# Side-chain changes in an antibody Fv against a DUF2004 protein

The target is a bacterial DUF2004 domain-containing protein.

Target sequence: MNYLLNKEDFILYESKYVSTYEFDDENINVTIYKDDFTQEEIDFINKLINLYEKNLPKIALACVNSDTFKYCFPEETVESIIPKLGKPIFRRMRNTTLLIYTEHTIDNDHILDIEFEGLYEDIFDVGIDG

Starting Fv, with VH and VL each numbered sequentially: VH: EVQLVQSGAEVKKPGESLKISCKGSGYDFTNSFIGWVRQMPGKGLEWMGYIFPLKLGTRYSEKFKVQVTISADKSISTAYLQWSSLKASDTAMYYCARDDLLIYPGQVFDVWGQGTLVTVSS VL: DIVMTQTPLSLSVTPGQPASISCRSSQSLLTYGGFNLLHWYLQKPGQSPQLLIYEGKYRFSGVPDRFSGSGSGTDFTLKISRVEAEDVGVYYCMQSVESLLTFGQGTKVEIK

Folding the sequences together gives this model.
């Protein structure tokens, strides 16, 4: 079953159209900038959501290989990270996608964000910040 | 109607402790950042640090990280700024401000508290 | 740390005339995602700061369209097309590219 957001599922708030996707009975936010709000962007975000679980190993590998994880969490592995990530907020930027993990269990102090191009093709930033 | 309401003005002596508060209402307190900003009399704005109340993670400006402690009690939607030993140079206006994690890609303070004036004099 | 430099530090304007404030950063504020993490605030006399422009160009809800932001990278401008009496106060730019945030030193706008 493919998850499918339509234009009508988004509500404009400030500079962004906001919608949700449902996973395990939780509603999780999705945003697209209003200047970029087109059917093509909606189709793209739908692909991202539907491909998320298959790309979890790639996301986890990017974490393990990042300077952030090597410094802060050197004992974590691809296998240990996947069950700790939780569900991300999907934020479409102009050129990239940002995944924001507010409920991960890797530590108690920080949120985790991951930025990439394409359909999980180039994961180039893994950050912890508040 | 998102609001941040700060505790009232304080008059203190050097060496005393102080904890001021910032209570949020009208939004999900745990999915936003609360920042603290100092404004000395007649001066500009200085970012002191922030807290992410869901995880209680903090970041401090290098200038302030040994001067103050930022904390929160998410059960009552309140952030705190705290000194263990005030100095006369801590006399200033202190603002809290909110960043909505869902809307902004970086830290953007879209709602500000009314400010707490702290006066430290001997 | 990213240093934010505003010019001018003070500006006296006849009502109905335009005003322009410059903000320069020591490093680029343009993210790989294509957005500039530069924001403008106004502090009116006796009030808390309020958000005017975020991400270099977006007006915050309720901000009049006489306010506009432009620029990219290291050089940014806030323009007021026709200054009104209620626009007096101190204008600050702020960067949020790094987790350590910094403000410019402020630009005081007065009516003459």
């Amino acid at each position: 079953m493919n998850y499918l957001l339509n234009k009508e599922d988004f509500i404009l708030y400030e500079s962004k159209y906001v919608s949700t996707y449902e996973f395990d009975d939780e509603n999780i936010n999705v945003t697209i900038y209003k200047d970029d709000f087109t059917q093509e962007e909606i189709d793209f975000i739908n692909k991202l959501i539907n491909l998320y679980e298959k790309n979890l190993p790639k996301i986890a590998l990017a974490c393990v290989n990042s300077d952030t994880f090597k410094y802060c969490f050197p004992e974590e592995t691809v296998e240990s990270i996947i069950p700790k990530l939780g569900k991300p907020i999907f934020r479409r930027m102009r050129n990239t996608t940002l995944l924001i993990y507010t409920e991960h269990t890797i530590d108690n102090d920080h949120i985790l964000d991951i930025e990439f191009e394409g359909l999980y093709e180039d994961i180039f930033d893994v950050g912890i910040d508040g | 109607e998102v609001q941040l309401v700060q505790s009232g003005a304080e008059v203190k002596k050097p060496g005393e402790s102080l904890k001021i508060s910032c209570k949020g209402s009208g939004y999900d307190f745990t999915n936003s950042f609360i920042g603290w900003v100092r404004q000395m009399p007649g001066k500009g704005l200085e970012w002191m640090g922030y807290i992410f109340p869901l995880k209680l993670g903090t970041r401090y400006s290098e200038k302030f990280k040994v001067q103050v402690t930022i904390s929160a009690d998410k059960s009552i939607s309140t952030a705190y700024l705290q000194w263990s030993s005030l100095k006369a140079s801590d006399t200033a206006m202190y603002y809290c401000a909110r960043d909505d994690l869902l809307i902004y890609p970086g830290q953007v303070f879209d709602v500000w508290g009314q400010g707490t004036l702290v006066t430290v004099s001997s | 740390d990213i240093v934010m430099t505003q010019t001018p530090l003070s500006l006296s304007v006849t009502p109905g005339q335009p005003a322009s404030i410059s903000c320069r950063s020591s490093q680029s504020l343009l993210t790989y995602g294509g957005f500039n993490l530069l924001h403008w605030y106004l502090q009116k006399p006796g009030q808390s700061p309020q958000l005017l422009i975020y991400e270099g160009k977006y007006r915050f809800s309720g901000v009049p369209d006489r306010f506009s932001g432009s620029g990219s990278g290291t050089d940014f401008t806030l323009k007021i097309s026709r200054v009104e009496a209620e626009d007096v106060g101190v204008y600050y730019c702020m960067q949020s590219v790094e987790s350590l945030l910094t403000f410019g030193q402020g630009t005081k706008v007065e009516i003459k």

All structures and binding outcomes here come from structure prediction, and none is measured.

## The CDR-L3 and CDR-L1 loops

VL S99, in CDR-L3, only grazes target D129. What does VL S99→D do?

The mutant ranks lower than the starting design, which remains the parent, the best design so far and the basis for the next mutant. It cannot be placed reliably on the target, so its contacts are unknown. Repulsion between the new carboxylate and target D129 is a plausible cause.

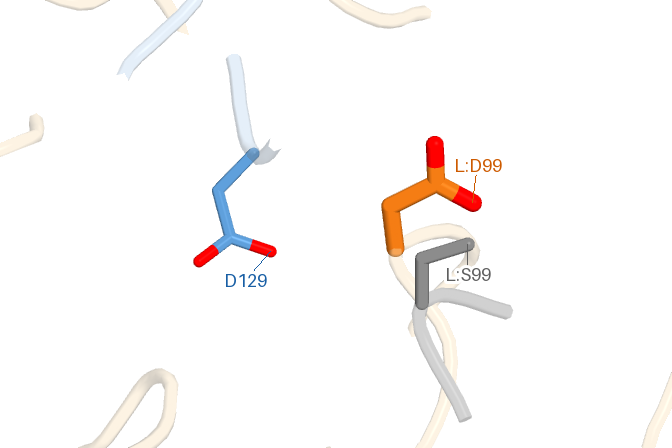
VL S99→D is shown beside target D129, with the old side chain in gray, the new one in orange and the target residue in blue. In every panel, a dashed line is a polar contact in that particular model; some don't hold up in repeat predictions, and the text doesn't count them.

VL G33, in CDR-L1, shares a main-chain hydrogen bond with target R94. How does VL G33→S fare?

This change is predicted to be advantageous, and the mutant becomes the parent. Serine still bonds to target R94 through its backbone, while also resting against target M93 and hydrogen-bonding to target E115. Elsewhere, VH L54 meets target E103, and VL S61 adds a hydrogen bond to target E14. A small polar side chain probably reaches partners that glycine cannot.

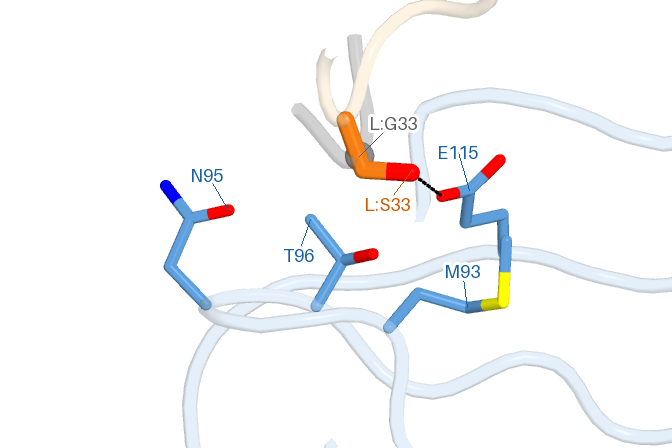
VL G33→S is shown with target M93, N95, T96 and E115.

## The VH side, along target T102 to H110

In CDR-H2, VH G57 makes only faint contact with target N108 and D109. What follows from VH G57→A?

The predicted effect is strongly positive, and the alanine is carried forward. It sits against target D109. Farther away, VH I103 gains contact with target K16, the VL G34 backbone bonds to target R94, and VL K57 forms a salt bridge with target D35. The VH Y104 backbone bond to target R91 and the VL E55 salt bridge to target K16 are lost. The methyl group may fill a small gap and stiffen the loop, adjusting how the whole Fv sits.

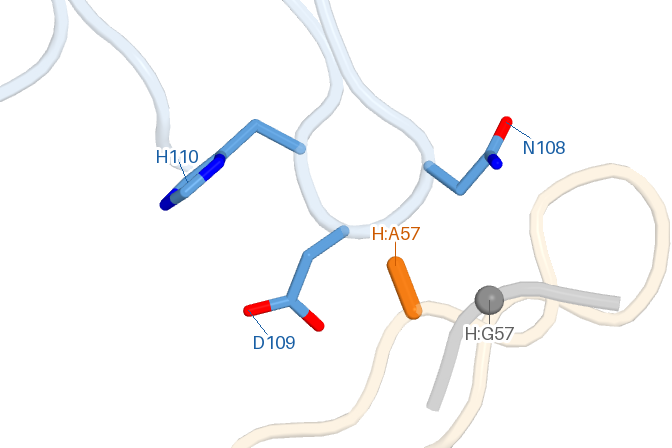
VH G57→A is shown with target N108, D109 and H110.

VH L54, in the same loop, leans on target T102. Where does VH L54→F rank?

It ranks lower than the parent, so leucine stays. The ring contacts target E103 instead of T102. VH L102 picks up target I89, but VH I103 loses its side-chain contact with target K16, as does VL Y58 with target D35. The bulkier, flat side chain seems to fit less well beside the threonine.

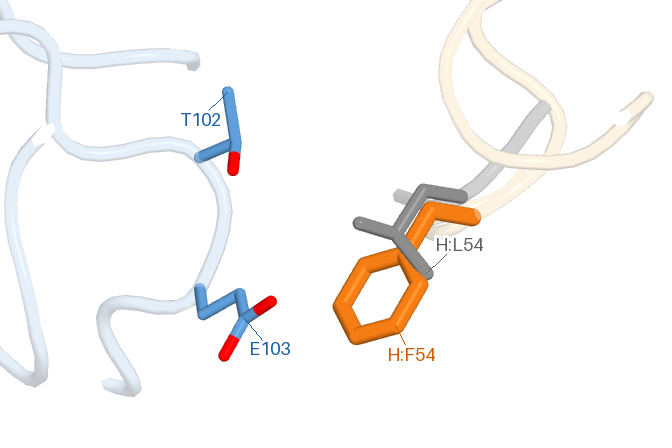
VH L54→F is shown with target T102 and E103.

VH N31, in CDR-H1, just brushes target T102. What is the effect of VH N31→R?

The mutant ranks higher and takes over as parent. Arginine forms a salt bridge with target E103. VH Y50 also comes against target D129, while VH A57 loses contact with target D109. The gain likely comes from a long, positive side chain reaching an acid that asparagine leaves unpaired.

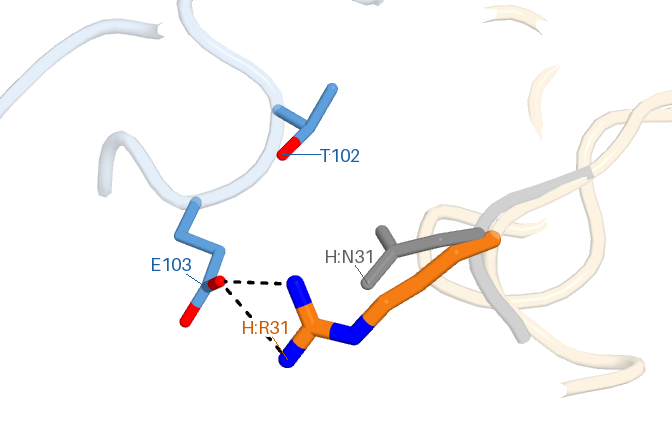
VH N31→R is shown with target T102 and E103.

## Loop positions across VL and VH

VL L100, in CDR-L3, has no consistent contact with the target. How does VL L100→P compare with the parent?

Proline is predicted to be tolerated, ranking about level, and the parent keeps leucine. The new residue makes no lasting contact either. Presumably this position contributes little to the interface, and the loop can accommodate a more restricted backbone.

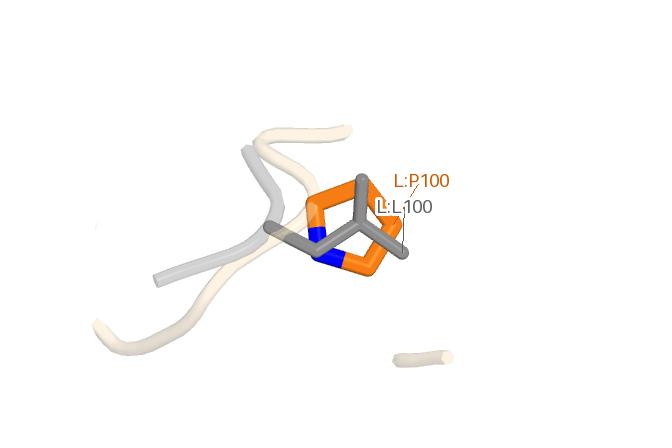
VL L100→P is shown with no target residue near enough to draw.

In the current parent, VL S33 touches target M93 and T96, and its backbone bonds to target R94. What happens with the reversal VL S33→G?

The predicted effect is negative, and serine is retained. Glycine keeps only a main-chain hydrogen bond with target R94. The side-chain contact of VH I103 with target K16 also disappears, along with a hydrogen bond from VL S61 to target E14. With these neighbors, serine appears to help seat the loop.

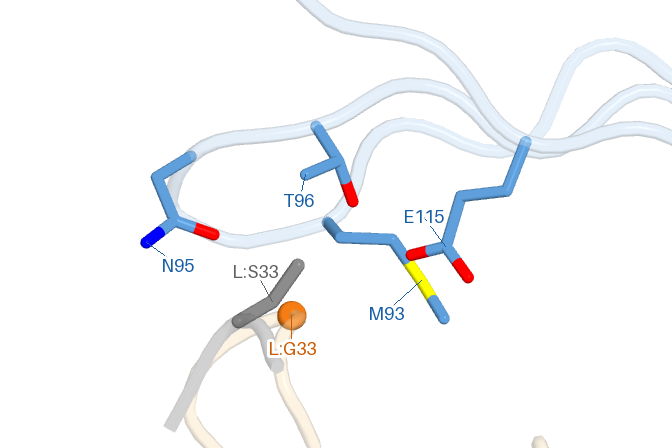
VL S33→G is shown with target M93, N95, T96 and E115.

The ring of VH F52, in CDR-H2, lies against target T102 and I111. What does VH F52→S do?

It is predicted to be severely damaging and is not kept. No dependable bound arrangement emerges for the mutant. Serine is probably too small and polar to cover the nonpolar surface of those two target residues, which suggests that the ring is an anchor.

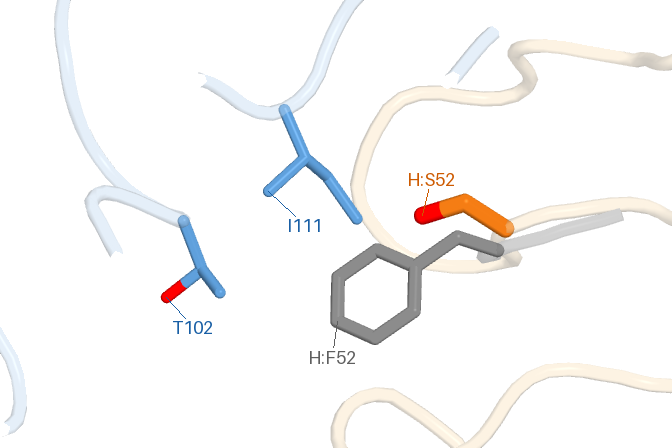
VH F52→S, overlaid on the parent's pose, is shown with target T102 and I111.

VL S61, in CDR-L2, hydrogen-bonds to target E14 through both its backbone and its side chain. How does VL S61→Y fare?

This mutant ranks lower, leaving the parent in place. The backbone bond survives, but the side-chain bond does not. Although tyrosine also has a hydroxyl, its ring likely holds that group too far out to meet the glutamate.

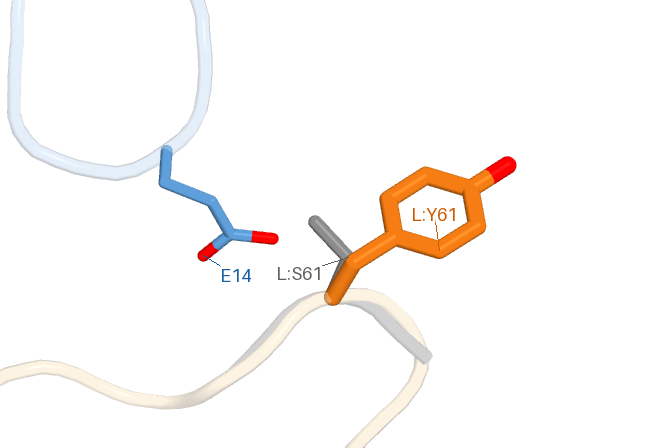
VL S61→Y is shown with target E14.

## CDR-L1, CDR-L2 and the adjoining framework

VL F35, in CDR-L1, contacts target Y33, M93 and R94. VL K57, in CDR-L2, forms a salt bridge with target D35 but lies near the positive target R94. What comes of making VL F35→V and VL K57→T together?

The pair is predicted to be advantageous, and both changes enter the parent. Valine keeps contact with target Y33 and M93 but not R94, while threonine has no steady partner. VH P105 now touches target M93, and the VL Y32 backbone bonds to target N95. The VL S33 backbone bond shifts to the main chain of target R94, and VL G34 loses its bond to that residue. Less crowding and less repulsion around the arginine could each help, but neither change is tested alone, so the credit cannot be divided.

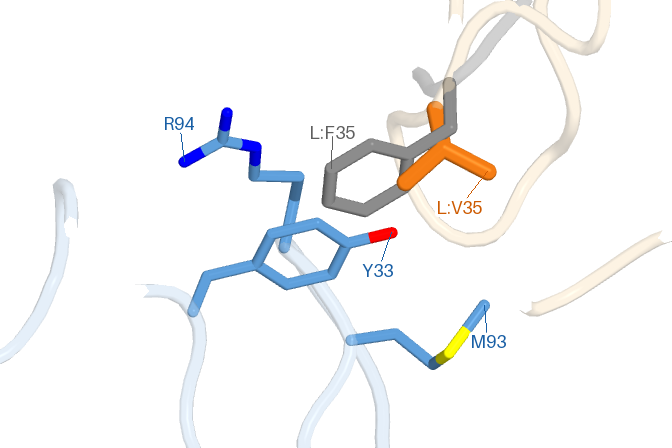
VL F35→V is shown with target Y33, M93 and R94.

VL S33 now touches target M93, hydrogen-bonds to target E115 and shares main-chain bonds with target R94 and N95. What does VL S33→G do in this setting?

Here the predicted effect is about neutral, and the parent stays as it is. Glycine preserves the main-chain bonds but gives up target M93 and E115. VL Y54 gains a hydrogen bond to target S15, while VH F33 loses contact with target D129, VH K55 no longer lies against target H104, and VL Y32 loses its bond to target N95. The loop may now be held well enough by its backbone that serine matters less.

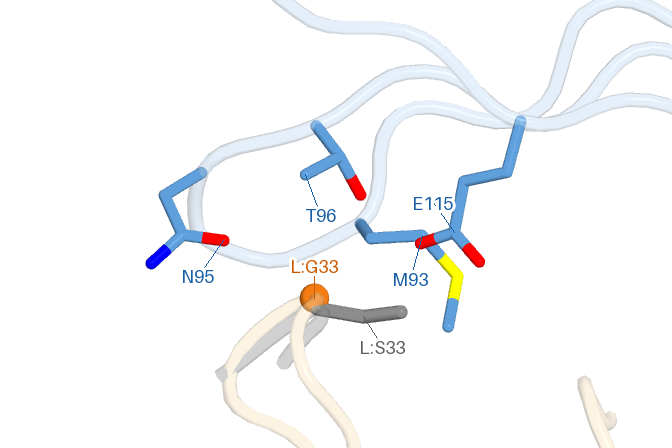
VL S33→G is shown with target M93, N95, T96 and E115.

VL F60, in CDR-L2, rests on target E14. Where does VL F60→R rank?

It ranks about the same as the parent and is not adopted. Arginine maintains the contact and adds a salt bridge to target E14. The new charge pair may only repay the cost of shedding water and losing the ring.

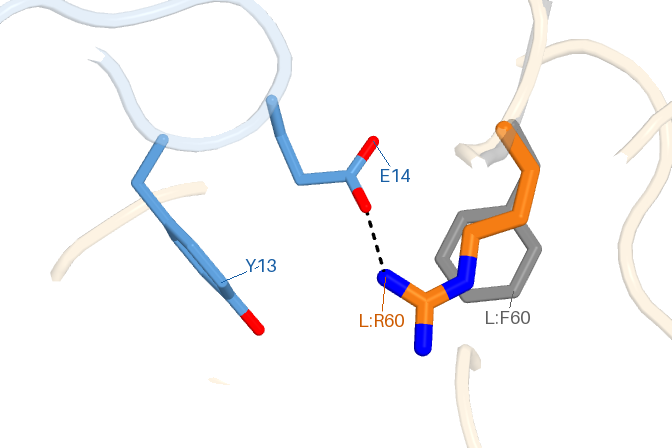
VL F60→R is shown with target Y13 and E14.

The framework residue VL Y54 lies against target S15 and hydrogen-bonds to its backbone and to target E14. What is the effect of VL Y54→R?

The predicted effect is strongly negative, so tyrosine remains. The mutant has no trustworthy pose from which to read contacts. Despite the nearby acid, a flexible cation probably cannot replace a rigid ring with a well-placed hydroxyl.

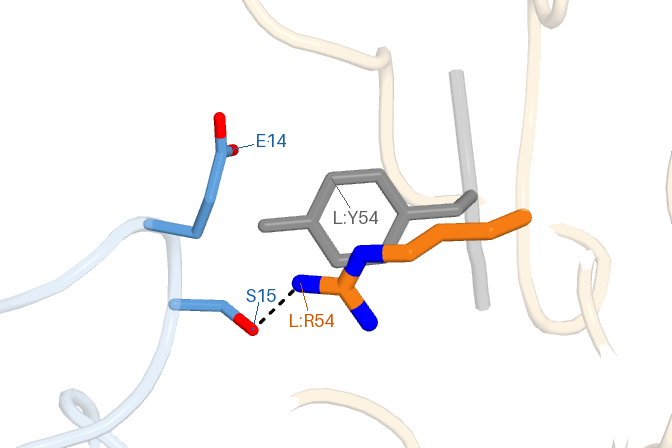
VL Y54→R is shown with target E14 and S15.

## VH beside target E103 and H104

VH R31 forms a salt bridge with target E103. How does VH R31→K compare?

Lysine is predicted to be tolerated, with no clear gain or loss, and the parent keeps arginine. The salt bridge persists, which suggests that reach and positive charge matter more here than the shape of the charged group.

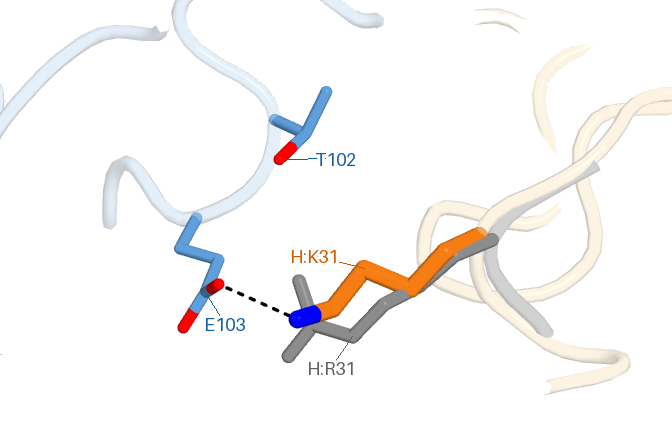
VH R31→K is shown with target T102 and E103.

VH K55, in CDR-H2, nestles among target T102, H104, N108 and H110, and hydrogen-bonds to the backbone of target H104 and D107. What follows from VH K55→Y?

The mutant ranks far lower and is set aside. Tyrosine touches the same four residues plus target I111, and bonds to the backbone of target T102, E103 and H104, but not D107. Close contacts vanish between VH L54 and target T102, VH A57 and target H110, and VH I103 and target K16. Lysine's slim, charged tip likely suits this acidic loop, whereas the neutral ring may displace its neighbors.

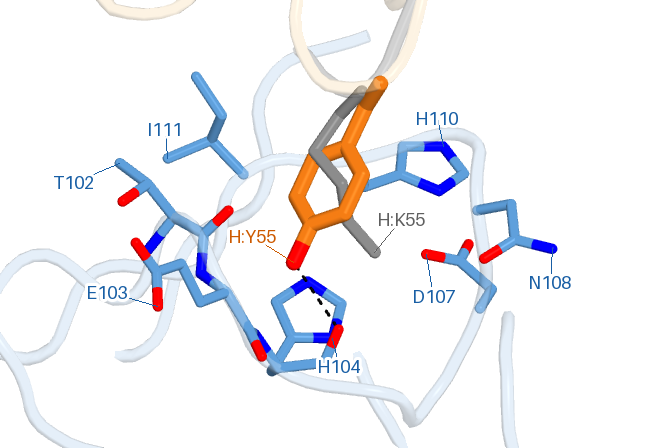
VH K55→Y is shown with target T102, E103, H104, D107, N108, H110 and I111.

## The whole interface

The best design carries VH N31→R, VH G57→A, VL G33→S, VL F35→V and VL K57→T. It ranks far higher than the start, and its interface is predicted with confidence.

Its sequence: VH: EVQLVQSGAEVKKPGESLKISCKGSGYDFTRSFIGWVRQMPGKGLEWMGYIFPLKLATRYSEKFKVQVTISADKSISTAYLQWSSLKASDTAMYYCARDDLLIYPGQVFDVWGQGTLVTVSS VL: DIVMTQTPLSLSVTPGQPASISCRSSQSLLTYSGVNLLHWYLQKPGQSPQLLIYEGTYRFSGVPDRFSGSGSGTDFTLKISRVEAEDVGVYYCMQSVESLLTFGQGTKVEIK

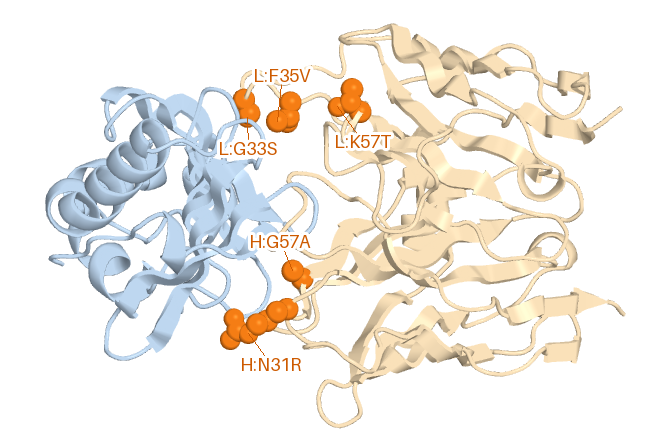
The final complex is shown with the target in pale blue, the binder in pale orange and the side chains that differ from the start as orange spheres.

Along target T102 to I111, the predictions favor an aromatic ring at VH 52, leucine over phenylalanine at VH 54, lysine at VH 55, alanine over glycine at VH 57, and a long positive side chain at VH 31. CDR-H3 adds nonpolar contacts and backbone bonds to target K16 and R91, though no mutant tests it.

At target E14 and S15, they favor tyrosine at VL 54 and a short hydroxyl side chain at VL 61, while VL 60 accepts phenylalanine or arginine. Around target M93 and R94, they favor VL V35 together with VL T57. Serine at VL 33 helps without that pair and is about equal to glycine with it.

The changes to avoid, by these predictions, are above all serine for VH F52, tyrosine for VH K55 and arginine for VL Y54, followed by rings at VH 54 or VL 61 and an acid at VL 99 beside target D129.